# Tuning a nanobody against a Bacteroidota hydrolase-domain protein

The starting design was a 115-residue nanobody (VHH) positioned against a 3-keto-disaccharide hydrolase domain-containing protein from Bacteroidota. All structures and changes in binding described here were predicted by computer, and none was measured.

Target sequence: MNNIKLSIALLLVAFSPAIAQQKSKLVPENRTISALKEKAGVHLSAAEGSGIAWVKDVTFTNGTIEIDLRGKNVKQGSFIGVAFHGISKDDCEAVYFRPFNFVATDSLASMHMVQYVQDTLYGWERLRDEHPGVYENKLATPPDPNNWFHVKVVVEGTSIKAYVNNTLCLSVTSLNKKNTGKLGLWVGNGSDGDFANLKIKHN

Starting nanobody: EVQLVESGGGLVQTGDSLRLSCAASGSIFSIASRAWFRQAPGKQRELVARVSSTGTIYYADFAKVRFTISRDTAKQTVYLQMSSLRPEDTAVYYCAVETDVVRYWGQGTQVTVSS

Backbone model:
Amino acid sequence: MNNIKLSIALLLVAFSPAIAQQKSKLVPENRTISALKEKAGVHLSAAEGSGIAWVKDVTFTNGTIEIDLRGKNVKQGSFIGVAFHGISKDDCEAVYFRPFNFVATDSLASMHMVQYVQDTLYGWERLRDEHPGVYENKLATPPDPNNWFHVKVVVEGTSIKAYVNNTLCLSVTSLNKKNTGKLGLWVGNGSDGDFANLKIKHN
Amino acid sequence: EVQLVESGGGLVQTGDSLRLSCAASGSIFSIASRAWFRQAPGKQRELVARVSSTGTIYYADFAKVRFTISRDTAKQTVYLQMSSLRPEDTAVYYCAVETDVVRYWGQGTQVTVSS
């Protein structure tokens, strides 16, 4: 009898609260944060430069980040993702998406749907020049660029894997010297974006 | 189509300063990366400085102290302020506009630094 109860308890996965729905639990850097009306989540405003809403009082090392993202089909105007192991927007890792490329018919643009960066040393331009095809990828089944899509980022040591709607889309080795730091909701230069249902599993 | 026009090159003496300008025209996104590259005779084209599409600035090691990249987003213009020029800075300087699909190049402007 007691062993059955312990087995049931071991099936419970510890999740952090859904912090992205609560504006007071986020610390903005170069963005204004507002609550979404129709879904538990937040909107980050558009501004010059990248922007991040950092999750207050969370230090992330290894684990799983799950979140729903919504960008828009505006060419070169929608960059949305997650940042981790962060000190600031200028010292972090990020996995982000280019929703406007989810519908690209051009063969080059279609290869640039998901991106890893380590700011500021390894931006997408440097990574494409020095390691073409390694830190970016297409999606096998691209979502609608104007609708919500589910993202999972799994971080284990130097291994970073990203999934869209449960399909692996990116697998890279971290370029960051640190393996711990802040976790945040990330938007690129000029971009706004919507975020919902953040779940963090620490390992 | 994007067109890029560099200006400000020329012949100068060791120790002089120059300011290069690159005006972009055509349909470009305000968030495109802007960069300066240079190519000396017999050498590969190398990055000098970049303002990333994410807003971050990067300098090559040789440029960190003496060169400054800046942009005027309203004018779609990027600048390279070069100070304390040396003969080894002699090169054709190219500006670039970089999107996730393509890199556009200017025709280049010659910088020649005499001793």
């Amino acid at each position: 009898m007691n062993n059955i109860k312990l087995s049931i308890a071991l099936l419970l996965v510890a999740f952090s609260p859904a912090i992205a729905q609560q504006k007071s639990k986020l610390v903005p850097e170069n963005r204004t944060i507002s609550a979404l009306k129709e879904k538990a989540g937040v909107h980050l405003s558009a501004a010059e430069g990248s922007g991040i809403a950092w999750v207050k009082d969370v230090t992330f090392t290894n684990g799983t980040i799950e979140i729903d993202l919504r960008g828009k089909n505006v060419k070169q105007g929608s960059f949305i993702g997650v940042a981790f192991h962060g000190i600031s927007k200028d010292d972090c890792e990020a996995v982000y998406f280019r929703p406007f490329n989810f519908v690209a018919t051009d063969s080059l643009a279609s290869m640039h749907m998901v991106q890893y960066v380590q700011d500021t040393l390894y931006g997408w331009e440097r990574l494409r020049d020095e390691h073409p095809g390694v830190y970016e990828n297409k999606l096998a089944t691209p979502p609608d660029p104007n609708n919500w899509f589910h993202v999972k980022v799994v971080v284990e040591g130097t291994s970073i894997k990203a999934y869209v709607n449960n399909t692996l889309c990116l697998s890279v080795t971290s370029l960051n010297k640190k393996n711990t730091g802040k976790l945040g909701l990330w938007v690129g230069n000029g971009s706004d974006g919507d975020f919902a249902n953040l779940k963090i599993k620490h390992n | 189509e994007v067109q890029l026009v560099e200006s400000g090159g020329g012949l100068v003496q060791t120790g002089d300063s120059l300011r290069l300008s690159c005006a972009a025209s055509g349909s470009i996104f305000s968030i495109a990366s802007r960069a300066w590259f240079r190519q000396a005779p017999g050498k590969q084209r190398e990055l000098v400085a970049r303002v990333s599409s994410t807003g971050t600035i990067y300098y090559a090691d040789f440029a960190k102290v003496r060169f400054t990249i800046s942009r005027d987003t309203a004018k779609q213009t990027v600048y390279l302020q070069m100070s304390s020029l040396r003969p080894e800075d002699t090169a054709v300087y190219y500006c670039a506009v970089e999107t996730d699909v393509v890199r556009y190049w200017g025709q280049g402007t010659q910088v020649t630094v005499s001793s």

Residues are numbered sequentially along each chain, without an antibody numbering scheme.

All three binding loops met the target. In CDR1, F29 lay against target K75 and Q76, and I31 against target Q76 and N189. Binder S33, R50, S52 and S53 gathered around target E125. In CDR3, D100 reached toward target Q76, R98, N101 and H112, V101 rested on target L108 and A109, and R103 formed a salt bridge with target D129.

Each round mutated the best design so far, called the parent, and was compared with it.

## Round 1: S52T

With S52T in CDR2, the design ranked about the same, and the parent was retained. Serine had hydrogen-bonded to target E125, whereas threonine only grazed it. Elsewhere, binder T54 lost a backbone hydrogen bond to target S50, and binder D100 gained contact with target F100. Either these changes offset one another or the lost bonds contributed little.

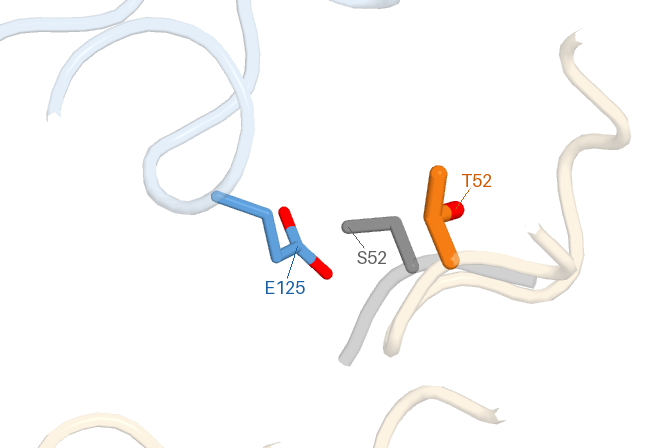
Binder S52T beside target E125, with the old side chain in gray, the new one in orange and the target in blue. The close-ups each come from a single predicted structure, whose polar contacts are dashed; the text follows the consensus of the predictions, so the two can differ.

## Round 2: R103S

R103S in CDR3 ranked worse. Arginine had paired its positive charge with target D129, and serine is both uncharged and much shorter. The variant could not be placed reliably on the target, so the lost salt bridge was a plausible explanation only.

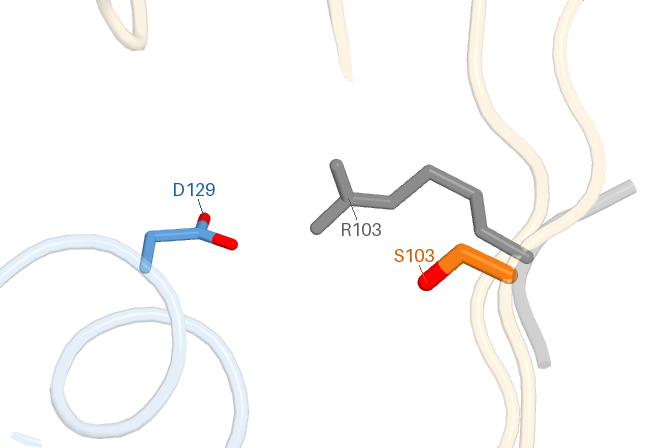
Binder R103S with target D129.

## Round 3: F29S

Introducing F29S into CDR1 gave a design that ranked worse. The phenylalanine ring had rested against target K75 and Q76, whose polar ends sit on hydrocarbon stems that a ring can cover. Serine probably offered too little surface for that role, although the model settled on no clear binding arrangement.

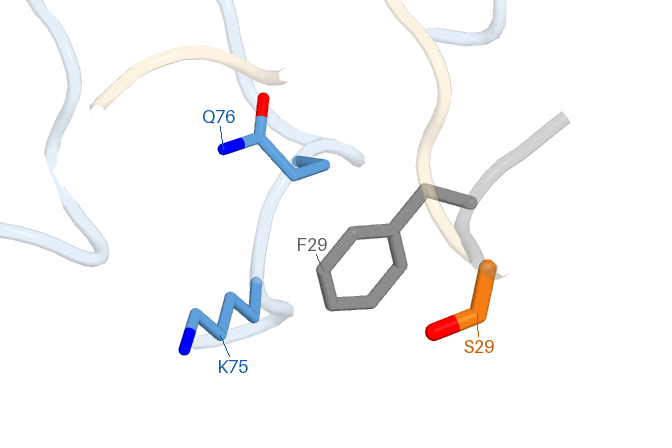
Binder F29S with target K75 and Q76.

## Round 4: F29S and E98D

F29S combined with E98D in CDR3 also ranked worse. Binder E98 had been close to target E125, a like charge, and aspartate shortened the side chain while keeping that charge. The variant's placement was uncertain. Since F29S was unfavorable alone, the result showed only that E98D did not rescue it.

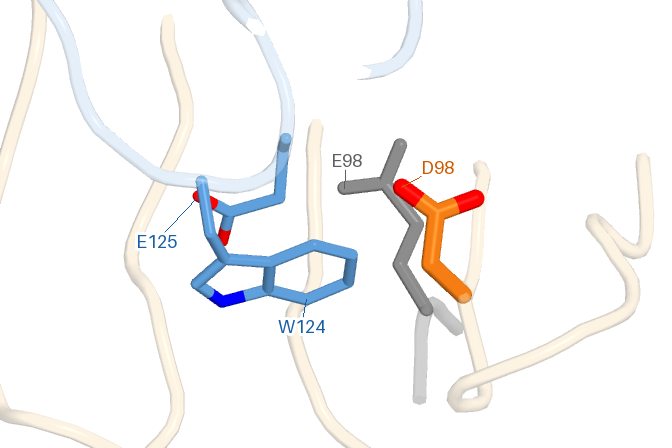
Binder E98D with target W124 and E125.

## Round 5: F29D and R103Y

The pair F29D and R103Y ranked far worse. Aspartate replaced the ring beside target K75 and Q76 with a small charged group, while tyrosine removed the charge that had paired with target D129. No dependable complex emerged. The drop agreed with the earlier results at both positions but could not be divided between them.

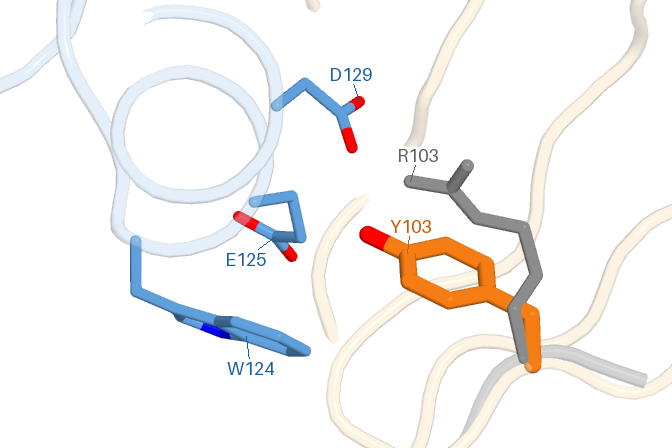
Binder R103Y, with the variant laid onto the earlier design's pose, near target W124, E125 and D129.

## Round 6: Y58N and E98T

A variant carrying Y58N in CDR2 and E98T in CDR3 ranked worse and had no well-defined position on the target. Binder Y58 had only brushed target R126, and threonine at 98 removed a negative charge near target E125, which might have been expected to help. The contacts did not explain this result.

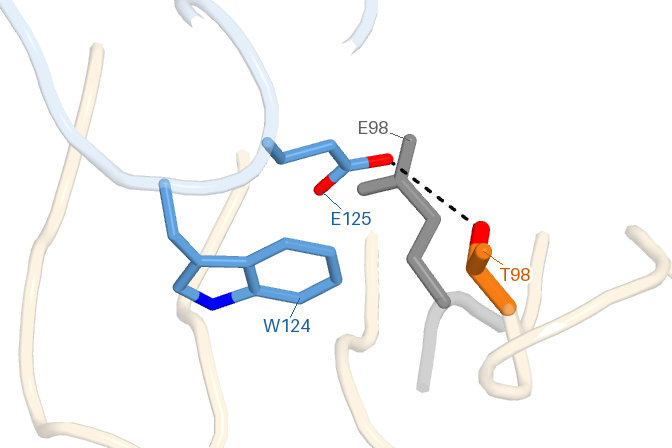
Binder E98T with target W124 and E125.

## Round 7: D100H

D100H in CDR3 ranked better and became the parent. Aspartate had hydrogen-bonded to target Q76 and N101 and lain against target R98 and H112, with its backbone bonding to target H112 and R128. Histidine nestled against target F79, R98 and W124 and hydrogen-bonded to that arginine. Its backbone kept the bond to target R128 and formed one to Q76.

An imidazole ring offers both a flat face and hydrogen-bonding nitrogens, which probably suited this mix of aromatic and polar neighbors. The gain came despite losses in CDR2, where S52 gave up its bond to target E125, S53 its packing against target W124, and T54 its backbone bond to target S50.

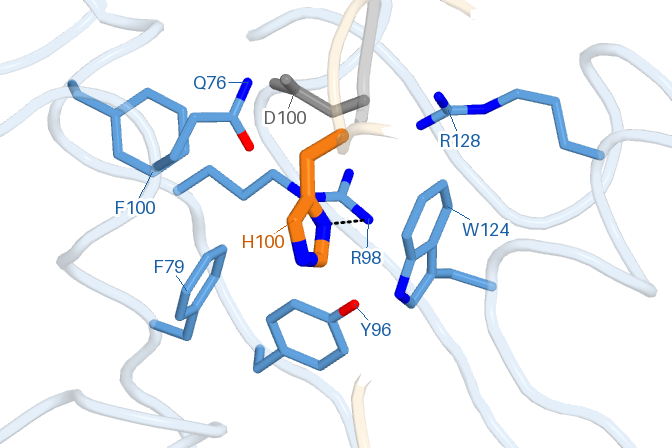
Binder D100H among target Q76, F79, Y96, R98, F100, W124 and R128.

## Round 8: F29S and Y58Q

On the new parent, F29S with Y58Q ranked far worse, and the model could not dock the variant convincingly. Binder F29 had still rested on target Q76, while Y58 had no consistent partner. Losing the ring at 29 probably contributed again, but an added cost from glutamine could not be excluded.

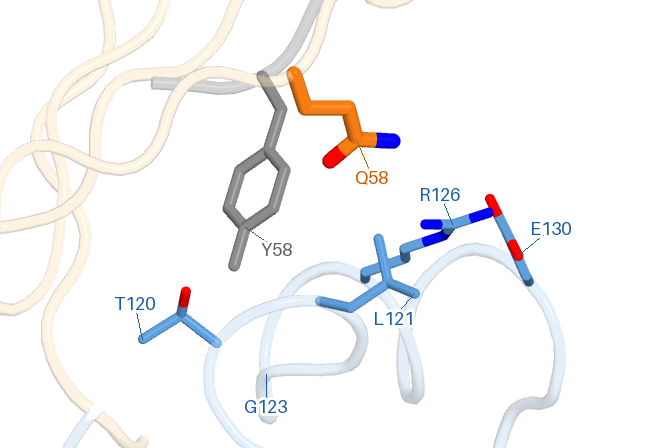
Binder Y58Q near target T120, L121, G123, R126 and E130.

## Round 9: Y58H

Y58H alone left the ranking essentially unchanged and was not carried forward. Tyrosine had made no lasting contact, and histidine merely skimmed target R126. This peripheral position evidently tolerated another ring, though that did not establish that asparagine or glutamine had been harmless.

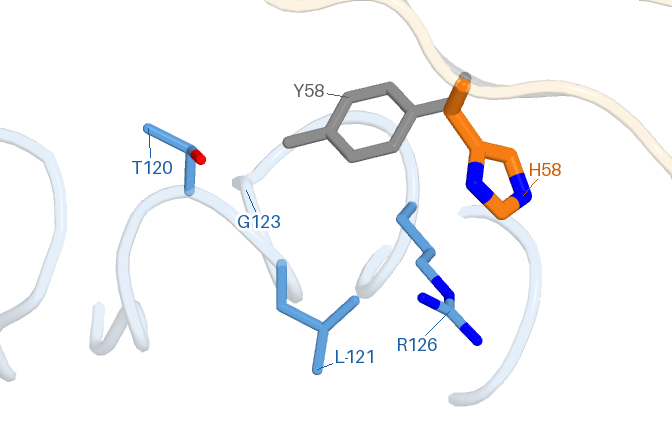
Binder Y58H near target T120, L121, G123 and R126.

## Round 10: S52T and T99D

Together, S52T and T99D ranked far better, and both entered the parent. Binder position 52 stayed in only marginal contact with target E125. In CDR3, T99 had bonded to target R128 through its backbone, whereas D99 lay against target Q76 and hydrogen-bonded to it. A carboxylate is a good acceptor for a glutamine amide.

The new contact and the neutral result for S52T in round 1 pointed to T99D as the likelier source of the gain. However, T99D was never tested alone, and the background had changed since that round.

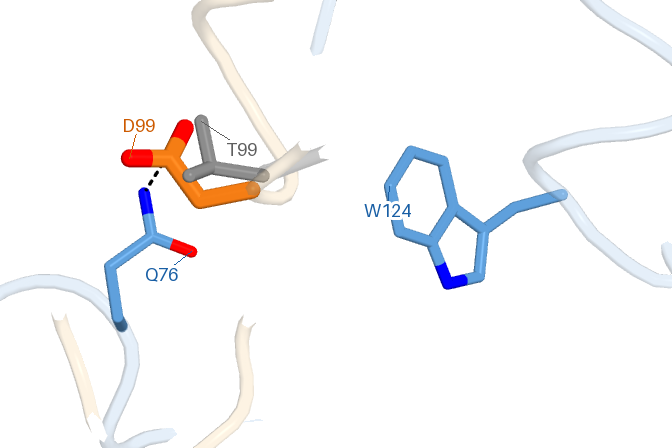
Binder T99D with target Q76 and W124.

## Round 11: I31V and R103G

Pairing I31V in CDR1 with R103G in CDR3 produced a design that ranked worse. Valine preserved isoleucine's contacts with target Q76 and N189 and added target F79, but glycine abolished the salt bridge to target D129. Binder S33 also lost its bond to target E125. In return, binder T52 settled against E125, and binder Y58 bonded to the backbone of target E125 and R126. The missing salt bridge was the likelier cause, given round 2, although neither mutation was isolated.

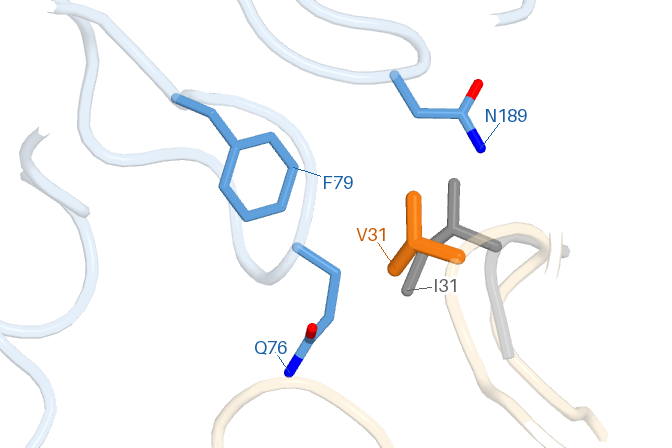
Binder I31V with target Q76, F79 and N189.

## Round 12: R50L

R50L in CDR2 ranked far worse. In the parent, this arginine lay along target E125 and formed a salt bridge with target D129. Leucine offered hydrocarbon surface but no charge to complement those acids, which may explain why no credible binding geometry was found.

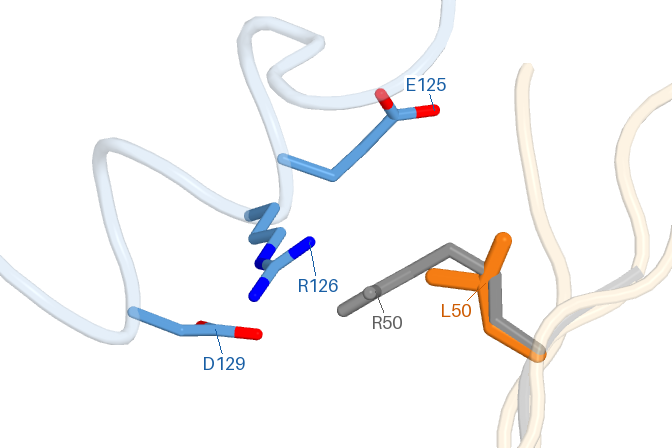
Binder R50L, with the variant laid onto the earlier design's pose, near target E125, R126 and D129.

## Round 13: S33N

After S33N in CDR1, the design ranked level with the parent, which stayed in place. Asparagine hydrogen-bonded to target E125 just as serine had. Either small polar donor appeared sufficient here.

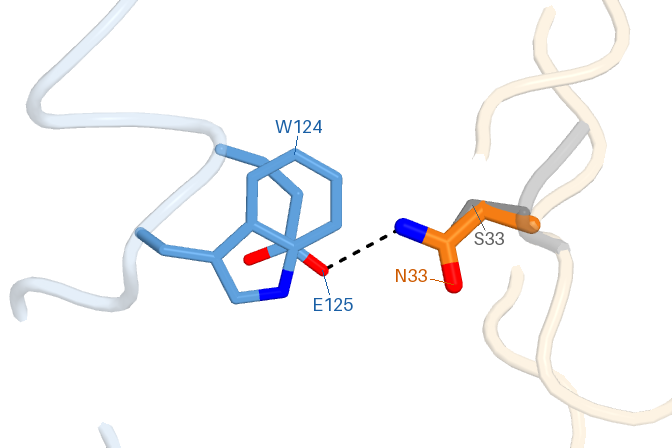
Binder S33N with target W124 and E125.

## Round 14: D99E

Lengthening the CDR3 acid through D99E made the design rank far worse. Aspartate had fitted against target Q76 and hydrogen-bonded to it. Glutamate carried the same charge on a chain longer by one methylene group, yet the complex became uncertain. This suggested that the position depended on precise reach and shape, and that charge alone was insufficient.

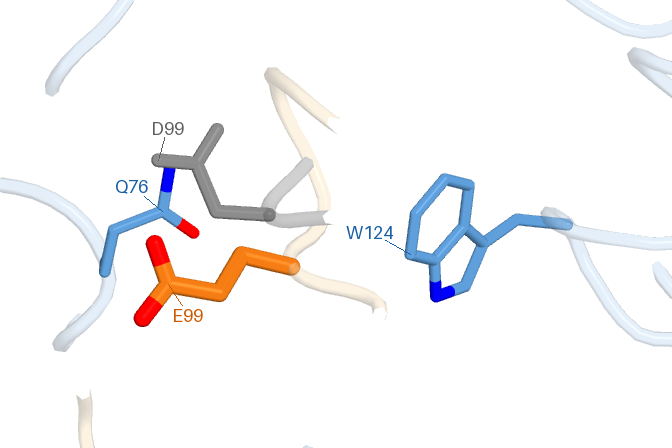
Binder D99E with target Q76 and W124.

## Round 15: R50N

R50N ranked far worse. Asparagine still hydrogen-bonded to target D129, but the salt bridge and the contact with target E125 were gone. Other contacts were lost too: binder F29 with target K75, binder S33 with target E125, and binder S53 with target N189. New bonds from binder Y58 to target D129 and the E125 backbone, and closer contact between binder T52 and E125, did not compensate. A neutral hydrogen bond apparently could not replace arginine's charge and length.

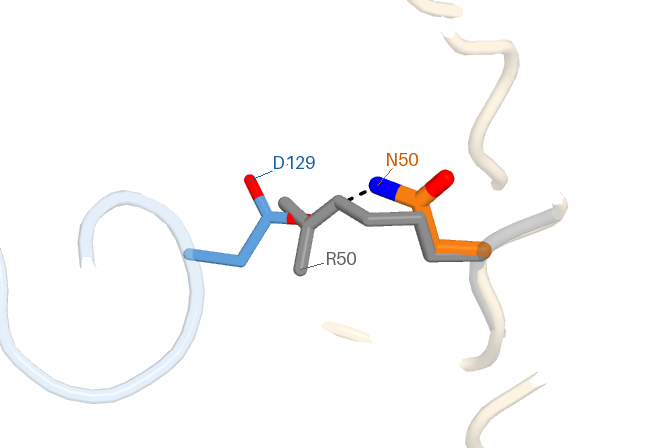
Binder R50N with target D129, shown with the old binder laid onto the new pose.

## Round 16: R50E and S53D

The CDR2 mutations R50E and S53D together ranked far worse, leaving no trustworthy model of the complex. Glutamate reversed the charge facing target E125 and D129, and aspartate replaced a serine that had hydrogen-bonded to target N189. Repulsion at position 50 was a reasonable inference, but the effect of S53D remained unknown.

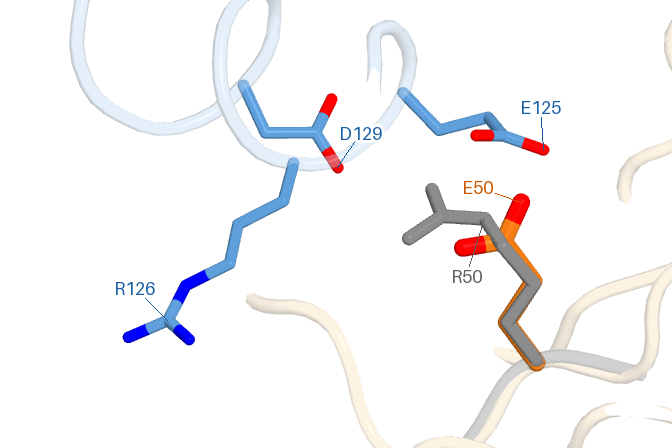
Binder R50E, with the variant laid onto the earlier design's pose, near target E125, R126 and D129.

## The final design and the target's preferences

The best design came from round 10 and carried S52T, T99D and D100H. It ranked far better than the starting nanobody, and its interface was predicted with confidence.

Final nanobody: EVQLVESGGGLVQTGDSLRLSCAASGSIFSIASRAWFRQAPGKQRELVARVTSTGTIYYADFAKVRFTISRDTAKQTVYLQMSSLRPEDTAVYYCAVEDHVVRYWGQGTQVTVSS

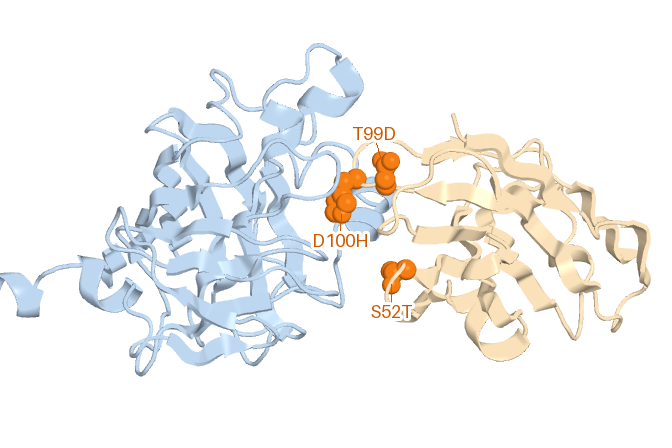
The whole final complex, with the target in pale blue, the binder in pale orange and side chains that differ from the start as orange spheres.

The predictions favored a closely fitted CDR3, with histidine at binder 100 among target F79, R98 and W124, and a short aspartate at binder 99 against target Q76. They also favored arginines at binder 50 and 103 facing target D129, and an aromatic ring at binder 29 over target K75 and Q76. Binder I31, S53 and V101 completed the modelled interface, but none was varied alone.

There was some latitude for serine or asparagine at binder 33, serine or threonine at 52, and tyrosine or histidine at 58. Binder E98 remained near a like charge, target D129, and neither variant that changed it improved the ranking. The changes to avoid, according to the predictions, were lengthening the acid at 99, trading the ring at 29 for a small polar side chain, and removing or reversing the positive charges that faced the target's acidic patch.